# Mutating a minibinder against bacterial single-stranded DNA-binding protein

The target is a bacterial single-stranded DNA-binding protein.

Target sequence: MASLNKIILVGRLTENPEIRTTVDGIPIVRFQLSVERRRIGAAPNGIDVIDVVAWRALAEYISANLSKGQIALVEGRIQNRSYEKNSGGRYYVTEVVANNCVPLDIKKDGKPKQNEKTQEKGKTTEEEIDYLGEDLPF

Starting binder sequence: MEFILNARAIRRSYRRLKRMLRIAEAEGDKRNISDMRIAVIAFRYAKRINDGGLIYIEIGGMSEKSTRQIERIVYQAIAEDQ

All structures and mutational effects described here come from computational predictions, not from measurements.

## 1. R48H + G53R + L54F

R48H + G53R + L54F is predicted to diminish binding, so the starting design stays. In that design, binder R48 lies against target F138 and hydrogen-bonds to its backbone, while binder loop residues G53 and L54 graze target S3 and rest on target L4, respectively. The mutant cannot be placed reliably on the target, which leaves its new contacts and the responsible mutation unknown.

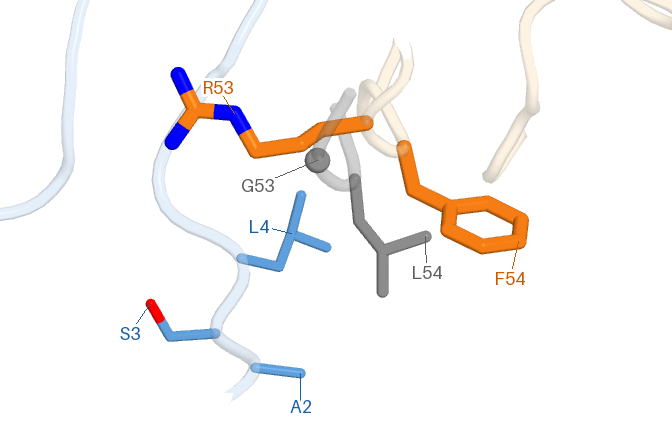
L54F and G53R near target A2, S3 and L4, with old side chains gray, new ones orange and target residues blue. Throughout, dashed lines are the polar contacts of just the one model drawn; the description keeps to bonds found in a majority of the models.

## 2. I49Y + L54K + M62E

With I49Y + L54K + M62E, predicted binding is much weaker, and the mutant is dropped. Binder I49, in helix 2, originally sits against target K6, I8 and E75. In the binder's loops, L54 meets target L4 and M62 has no consistent partner. The mutant's position is too uncertain for contacts to explain the loss.

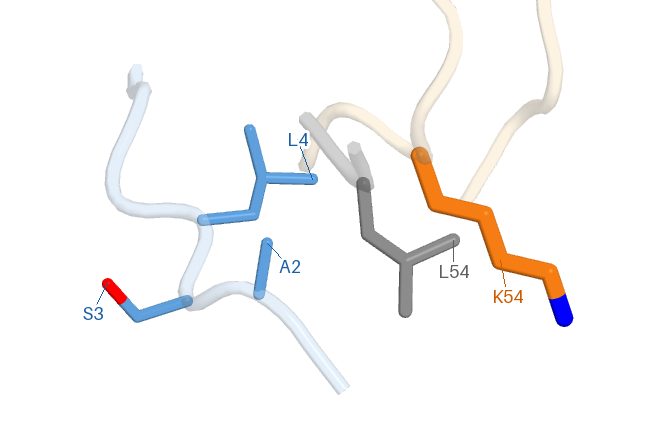
L54K beside target A2, S3 and L4.

## 3. E58K

E58K is predicted to boost binding and becomes the best design so far. This residue lies in binder strand 2, whose backbone hydrogen bonds to target I8 and V10 survive the change. Glutamate held a negative charge near target D48, whereas lysine forms a salt bridge with it, still touches target V35 and also reaches L9. Turning repulsion into attraction probably explains the gain, although a new salt bridge between binder K18 and target D130 may contribute.

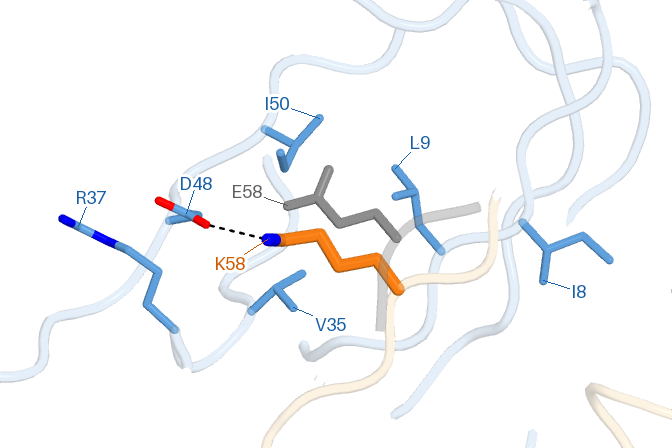
E58K among target I8, L9, V35, R37, D48 and I50.

## 4. R22H + R44M + I57N

Adding R22H + R44M + I57N gives a far poorer predicted binder, so only E58K carries forward. The two helical arginines were marginal contacts, with binder R22 skimming target I129 and binder R44 skimming target E134 and L136. Binder I57, in strand 2, sat against target I8. Making that hydrophobic contact polar is a plausible cause, but the mutant has no reliable placement and the mutations are not separated.

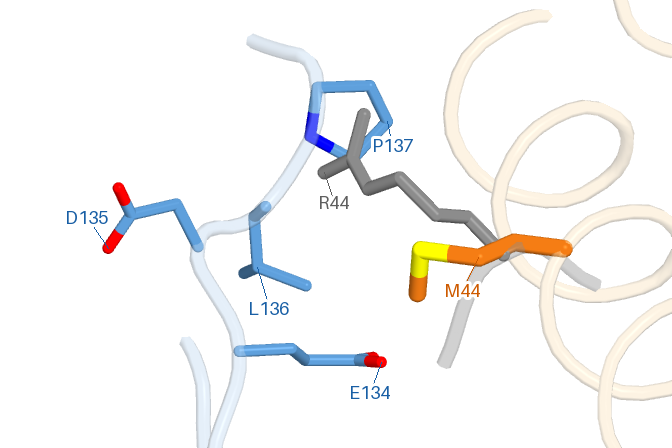
R44M near target E134, D135, L136 and P137.

## 5. R19E + L54P + I59L

R19E + L54P + I59L is predicted to be neutral and is not kept. Binder position 19, in helix 1, has no lasting contact before or after. Proline at 54 still meets target L4 but loses a backbone hydrogen bond to target S3, and leucine at 59 in strand 2 covers target V10 as isoleucine did. The bridge from binder K18 to target D130 also disappears, suggesting that it matters little.

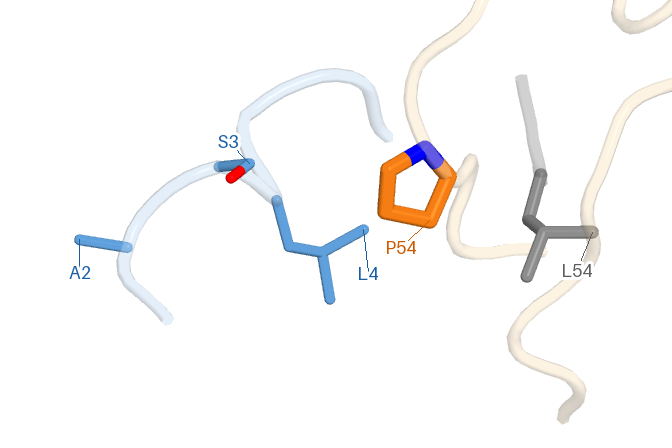
L54P alongside target A2, S3 and L4.

## 6. Y14F + R44M + D51E

Y14F + R44M + D51E leaves predicted binding about the same, and the E58K design stays. Binder positions 14 and 44 give up faint contacts with the target's acidic tail, while the longer glutamate at loop position 51 turns a slight touch on target K6 into a salt bridge. These effects may be small or may cancel. Because R44M is tolerated here, I57N looks a likelier cause of the loss in mutant 4, though R22H is not excluded.

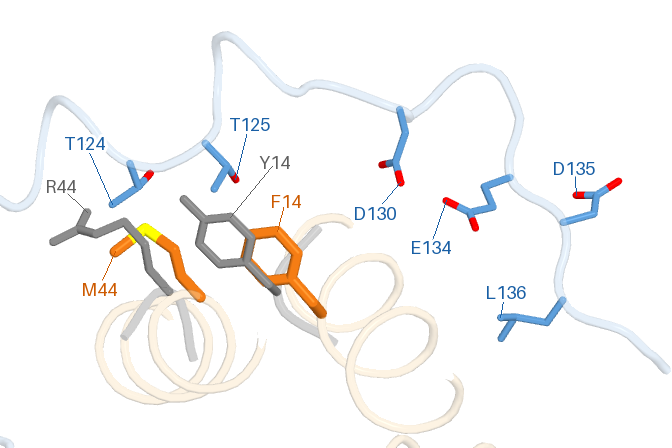
R44M and Y14F with target residues including D130, E134 and L136.

## 7. G61Y

The modelled interaction gets stronger with G61Y, which joins E58K in the best design so far. Glycine, in the binder loop after strand 2, only brushed target E36. Tyrosine spreads across target G11, R12, S34, V35, E36 and I71, with a hydrogen bond to S34 and a backbone hydrogen bond to E36. The binder shifts and its K18 leaves target D130. A broad ring with a polar tip seems to suit this mixed polar and hydrophobic patch, which glycine could not fill.

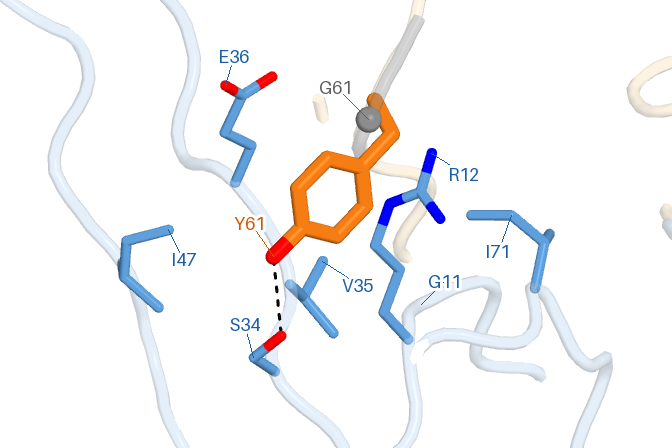
G61Y against target G11, R12, S34, V35, E36, I47 and I71.

## 8. Y45N

Y45N makes no clear difference to predicted binding and is set aside. In binder helix 2, tyrosine touched target L73, N100 and V102, of which the smaller asparagine retains only L73. The binder moves, and its R48 gains a salt bridge to target E75. Either the ring contributes little or the new bridge compensates for it.

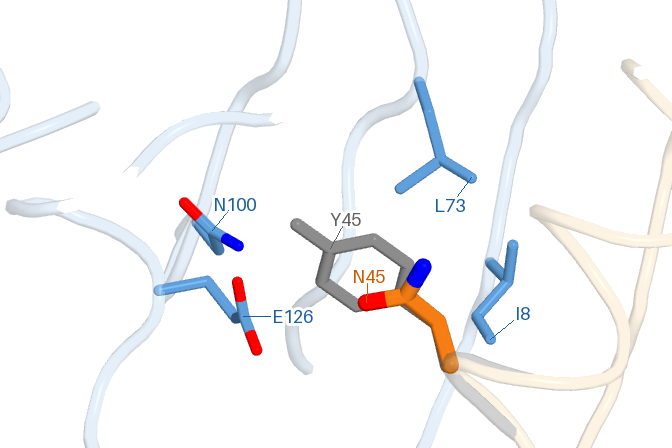
Y45N near target I8, L73, N100 and E126, with the old binder overlaid on the new pose.

## 9. I41N

I41N is predicted to be deleterious, so the isoleucine stays. From binder helix 2 it made a hydrophobic contact with target L104, whereas asparagine meets target Y131 instead. As the binder repositions, its I4 loses target L4 and its I38 loses target V10. New hydrogen bonds link binder Y45 to target E75 and N100, and binder D51 to target N5, but they apparently do not make up for the lost hydrophobic contacts.

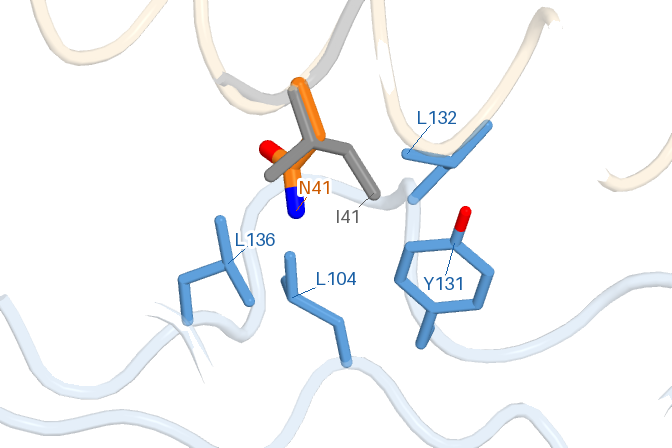
I41N near target L104, Y131, L132 and L136, with the old binder superimposed on the new pose.

## 10. L21K

Predicted binding is essentially unchanged by L21K, which is not adopted. In the best design so far, this helix 1 residue has no persistent target contact, and lysine finds none either, which fits the outcome. A shift brings binder R68 near the similarly charged target R38 at no evident net cost.

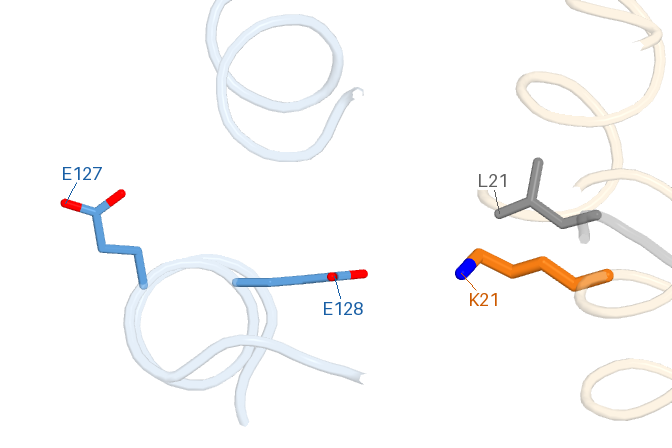
L21K with target E127 and E128.

## 11. N50M + Y61F + E71L

N50M + Y61F + E71L is predicted to diminish binding sharply and is discarded. Binder loop position 50 makes no regular contact either way. In the shifted complex, phenylalanine at 61 covers much the same patch, trading target I71 for I47, but the hydrogen bonds to target S34 and E36 are gone. Leucine at binder position 71, in helix 3, loses glutamate's salt bridge to target R38. Losing these polar interactions probably hurts, though the share of each is unknown.

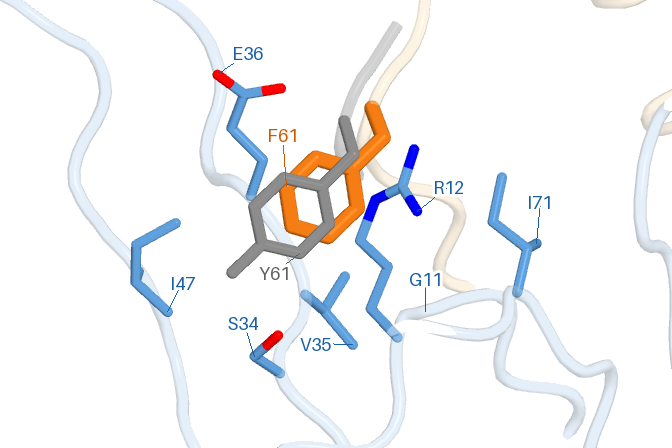
Y61F beside target G11, R12, S34, V35, E36, I47 and I71.

## 12. E25D + I59L + Y61L

With E25D + I59L + Y61L, the modelled interaction gets much weaker, and none of the mutations is kept. Binder D25, in helix 1, only grazes target G122, and binder L59 preserves the contact with target V10. Leucine at 61 keeps target G11, R12 and I71 but loses S34, V35 and E36, hydrogen bonds included. The binder shifts, and its Y45 gains a hydrogen bond to target N100. Since I59L was tolerated in mutant 5, Y61L is the leading suspect.

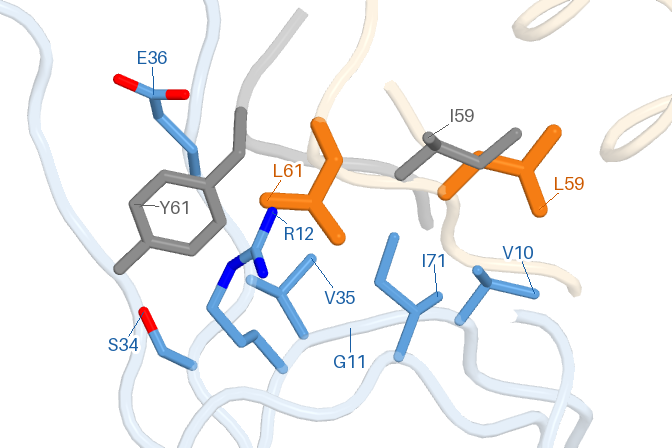
Y61L and I59L with target V10, G11, R12, S34, V35, E36 and I71.

## 13. R48Y + Y61F + E71G

R48Y + Y61F + E71G is a much poorer predicted binder, leaving E58K + G61Y as the best design so far. Binder F61 again lacks tyrosine's hydrogen bonds, and glycine at 71 cannot bridge to target R38. Binder helix 2 gains contacts as the complex rearranges: Y48 settles onto target F138, I41 reaches target L136 and Y45 hydrogen-bonds to target N100. The resemblance to mutant 11 points to binder positions 61 and 71 without distinguishing between them.

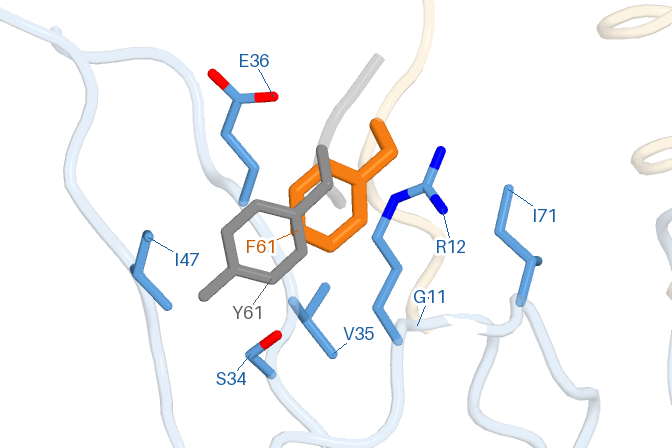
Y61F among target residues including R12, S34, V35 and E36.

## 14. Y45H + I49Y + Y56M

Y45H + I49Y + Y56M is predicted to be beneficial, and all three mutations enter the best design so far. Binder H45 keeps target L73, gives up N100 and V102, and hydrogen-bonds to target E75. Binder Y49 loses isoleucine's contact with target I8 but keeps K6 and E75 and extends to G76 and N99, adding a backbone hydrogen bond to K6 and a hydrogen bond to the backbone of G76. In strand 2, binder M56 preserves the backbone pairing with target K6 and I8 and touches target L4 as well as I7.

The binder also shifts, loosening its K58 from target V35 and D48 and bringing its E2 and R68 near like charges on target D48 and R38, respectively. The new hydrogen bonds from helix 2 may outweigh these costs, but no single mutation can take the credit. I49Y also appeared in mutant 2, a reminder that a group's outcome need not apply to each member.

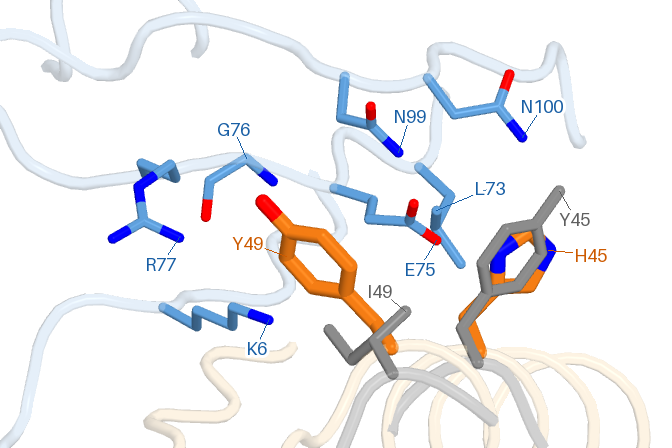
I49Y and Y45H facing target K6, L73, E75, G76, R77, N99 and N100.

## 15. G53Y

Predicted binding is far weaker with G53Y, so glycine is retained. This binder loop residue lightly touched target S3, and tyrosine instead lies against target M1. The binder moves, and its Y49 exchanges hydrogen bonds with target K6 and G76 for others with E75 and N99, while its K58 regains target V35. Glycine may permit a loop shape or close approach that a bulky residue prevents, which would also fit the loss in mutant 1, where G53R was present.

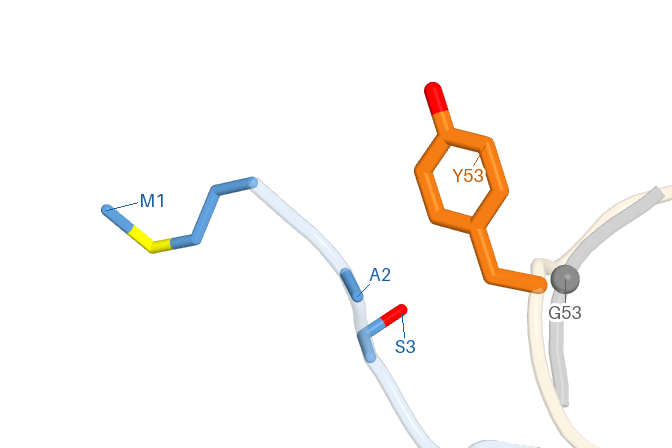
G53Y near target M1, A2 and S3, with the old binder overlaid on the new pose.

## 16. E71K

E71K is predicted to diminish binding and is rejected. Glutamate in binder helix 3 lay against target R38 and formed a salt bridge with it. Lysine, carrying the same charge as arginine, makes no lasting contact. The binder shifts, and even moving its R68 away from target R38 does not offset the loss. This single mutation supports a role for the salt bridge, whose removal probably contributed to the outcomes of mutants 11 and 13.

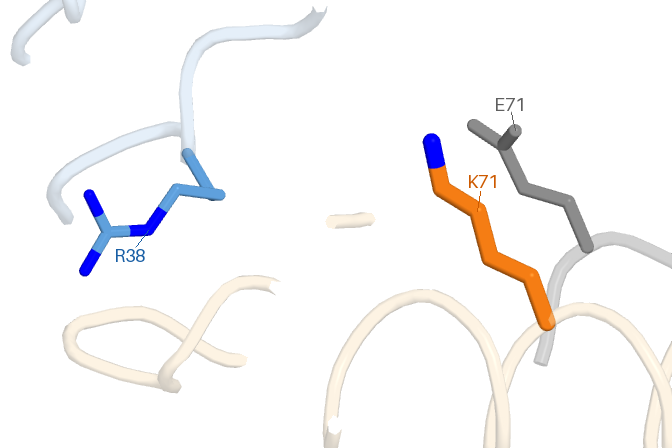
E71K and target R38.

## 17. Y14F

On its own, Y14F is predicted to be neutral and is not carried forward. Neither ring at this position in binder helix 1 holds a target contact, so the hydroxyl seems dispensable. Binder L54 loses its contact with target L4 and its backbone hydrogen bond to target S3, with no apparent penalty.

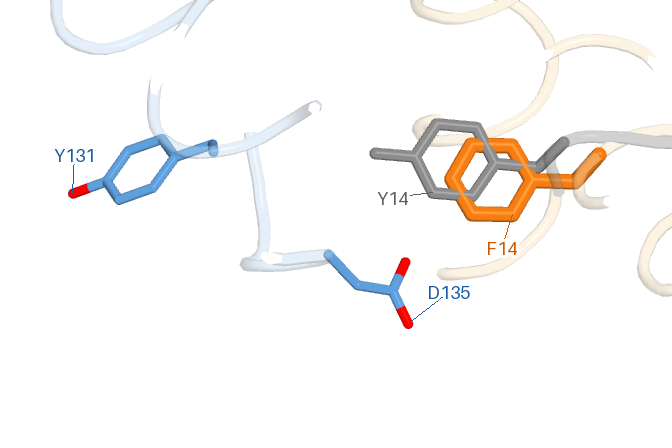
Y14F with target Y131 and D135.

## 18. S34N

The modelled interaction holds steady with S34N, and the best design so far is unchanged. This is the binder's own S34, in helix 2. Neither serine nor asparagine engages the target consistently, which probably explains the lack of effect.

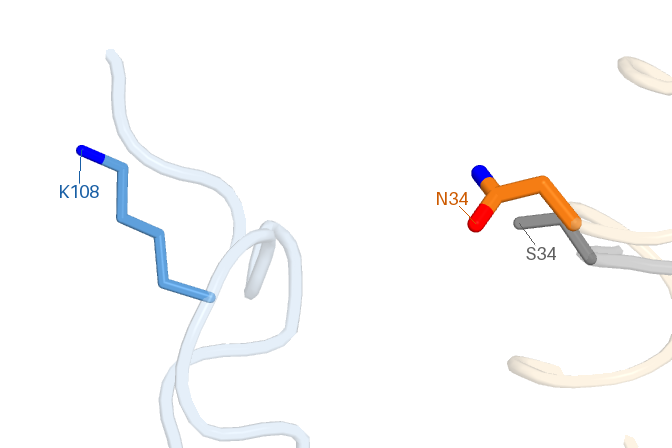
Binder mutation S34N with target K108.

## The final design

The best design overall is mutant 14, which carries Y45H + I49Y + Y56M + E58K + G61Y relative to the start. It is a far better predicted binder than the starting design, and its interface is modelled with confidence.

Final binder sequence: MEFILNARAIRRSYRRLKRMLRIAEAEGDKRNISDMRIAVIAFRHAKRYNDGGLIMIKIGYMSEKSTRQIERIVYQAIAEDQ

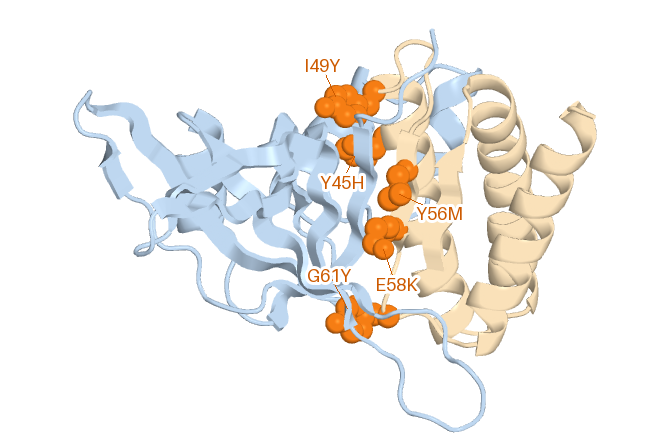
The whole final complex, with the target pale blue, the binder pale orange and side chains that differ from the start as orange spheres.

## What this target wants from a binder

The predictions favor a binder strand, spanning positions 56 to 60, that pairs its backbone with target K6, I8 and V10. The clearest gains come from side chains on or just beyond it: lysine at 58 opposite target D48, and tyrosine at 61, which covers the patch around target S34 and hydrogen-bonds to it. Charge matching also favors glutamate at binder position 71, facing target R38.

Hydrophobic residues support this arrangement, with binder I41 on target L104, binder I57 on target I8, and binder I38 and I59 on target V10. Of these, only I41 is tested alone. Binder H45 and Y49, whose rings can hydrogen-bond around target E75 and G76, are favored as a set with binder M56. Binder positions 14, 21 and 34 tolerate the substitutions tried.

The predictions disfavor polar asparagine at binder position 41, bulk in place of binder G53, and charges at 58 or 71 that match those of their target partners. On evidence from combined mutations only, they also argue against making binder I57 polar or replacing binder Y61 with a side chain that cannot hydrogen-bond.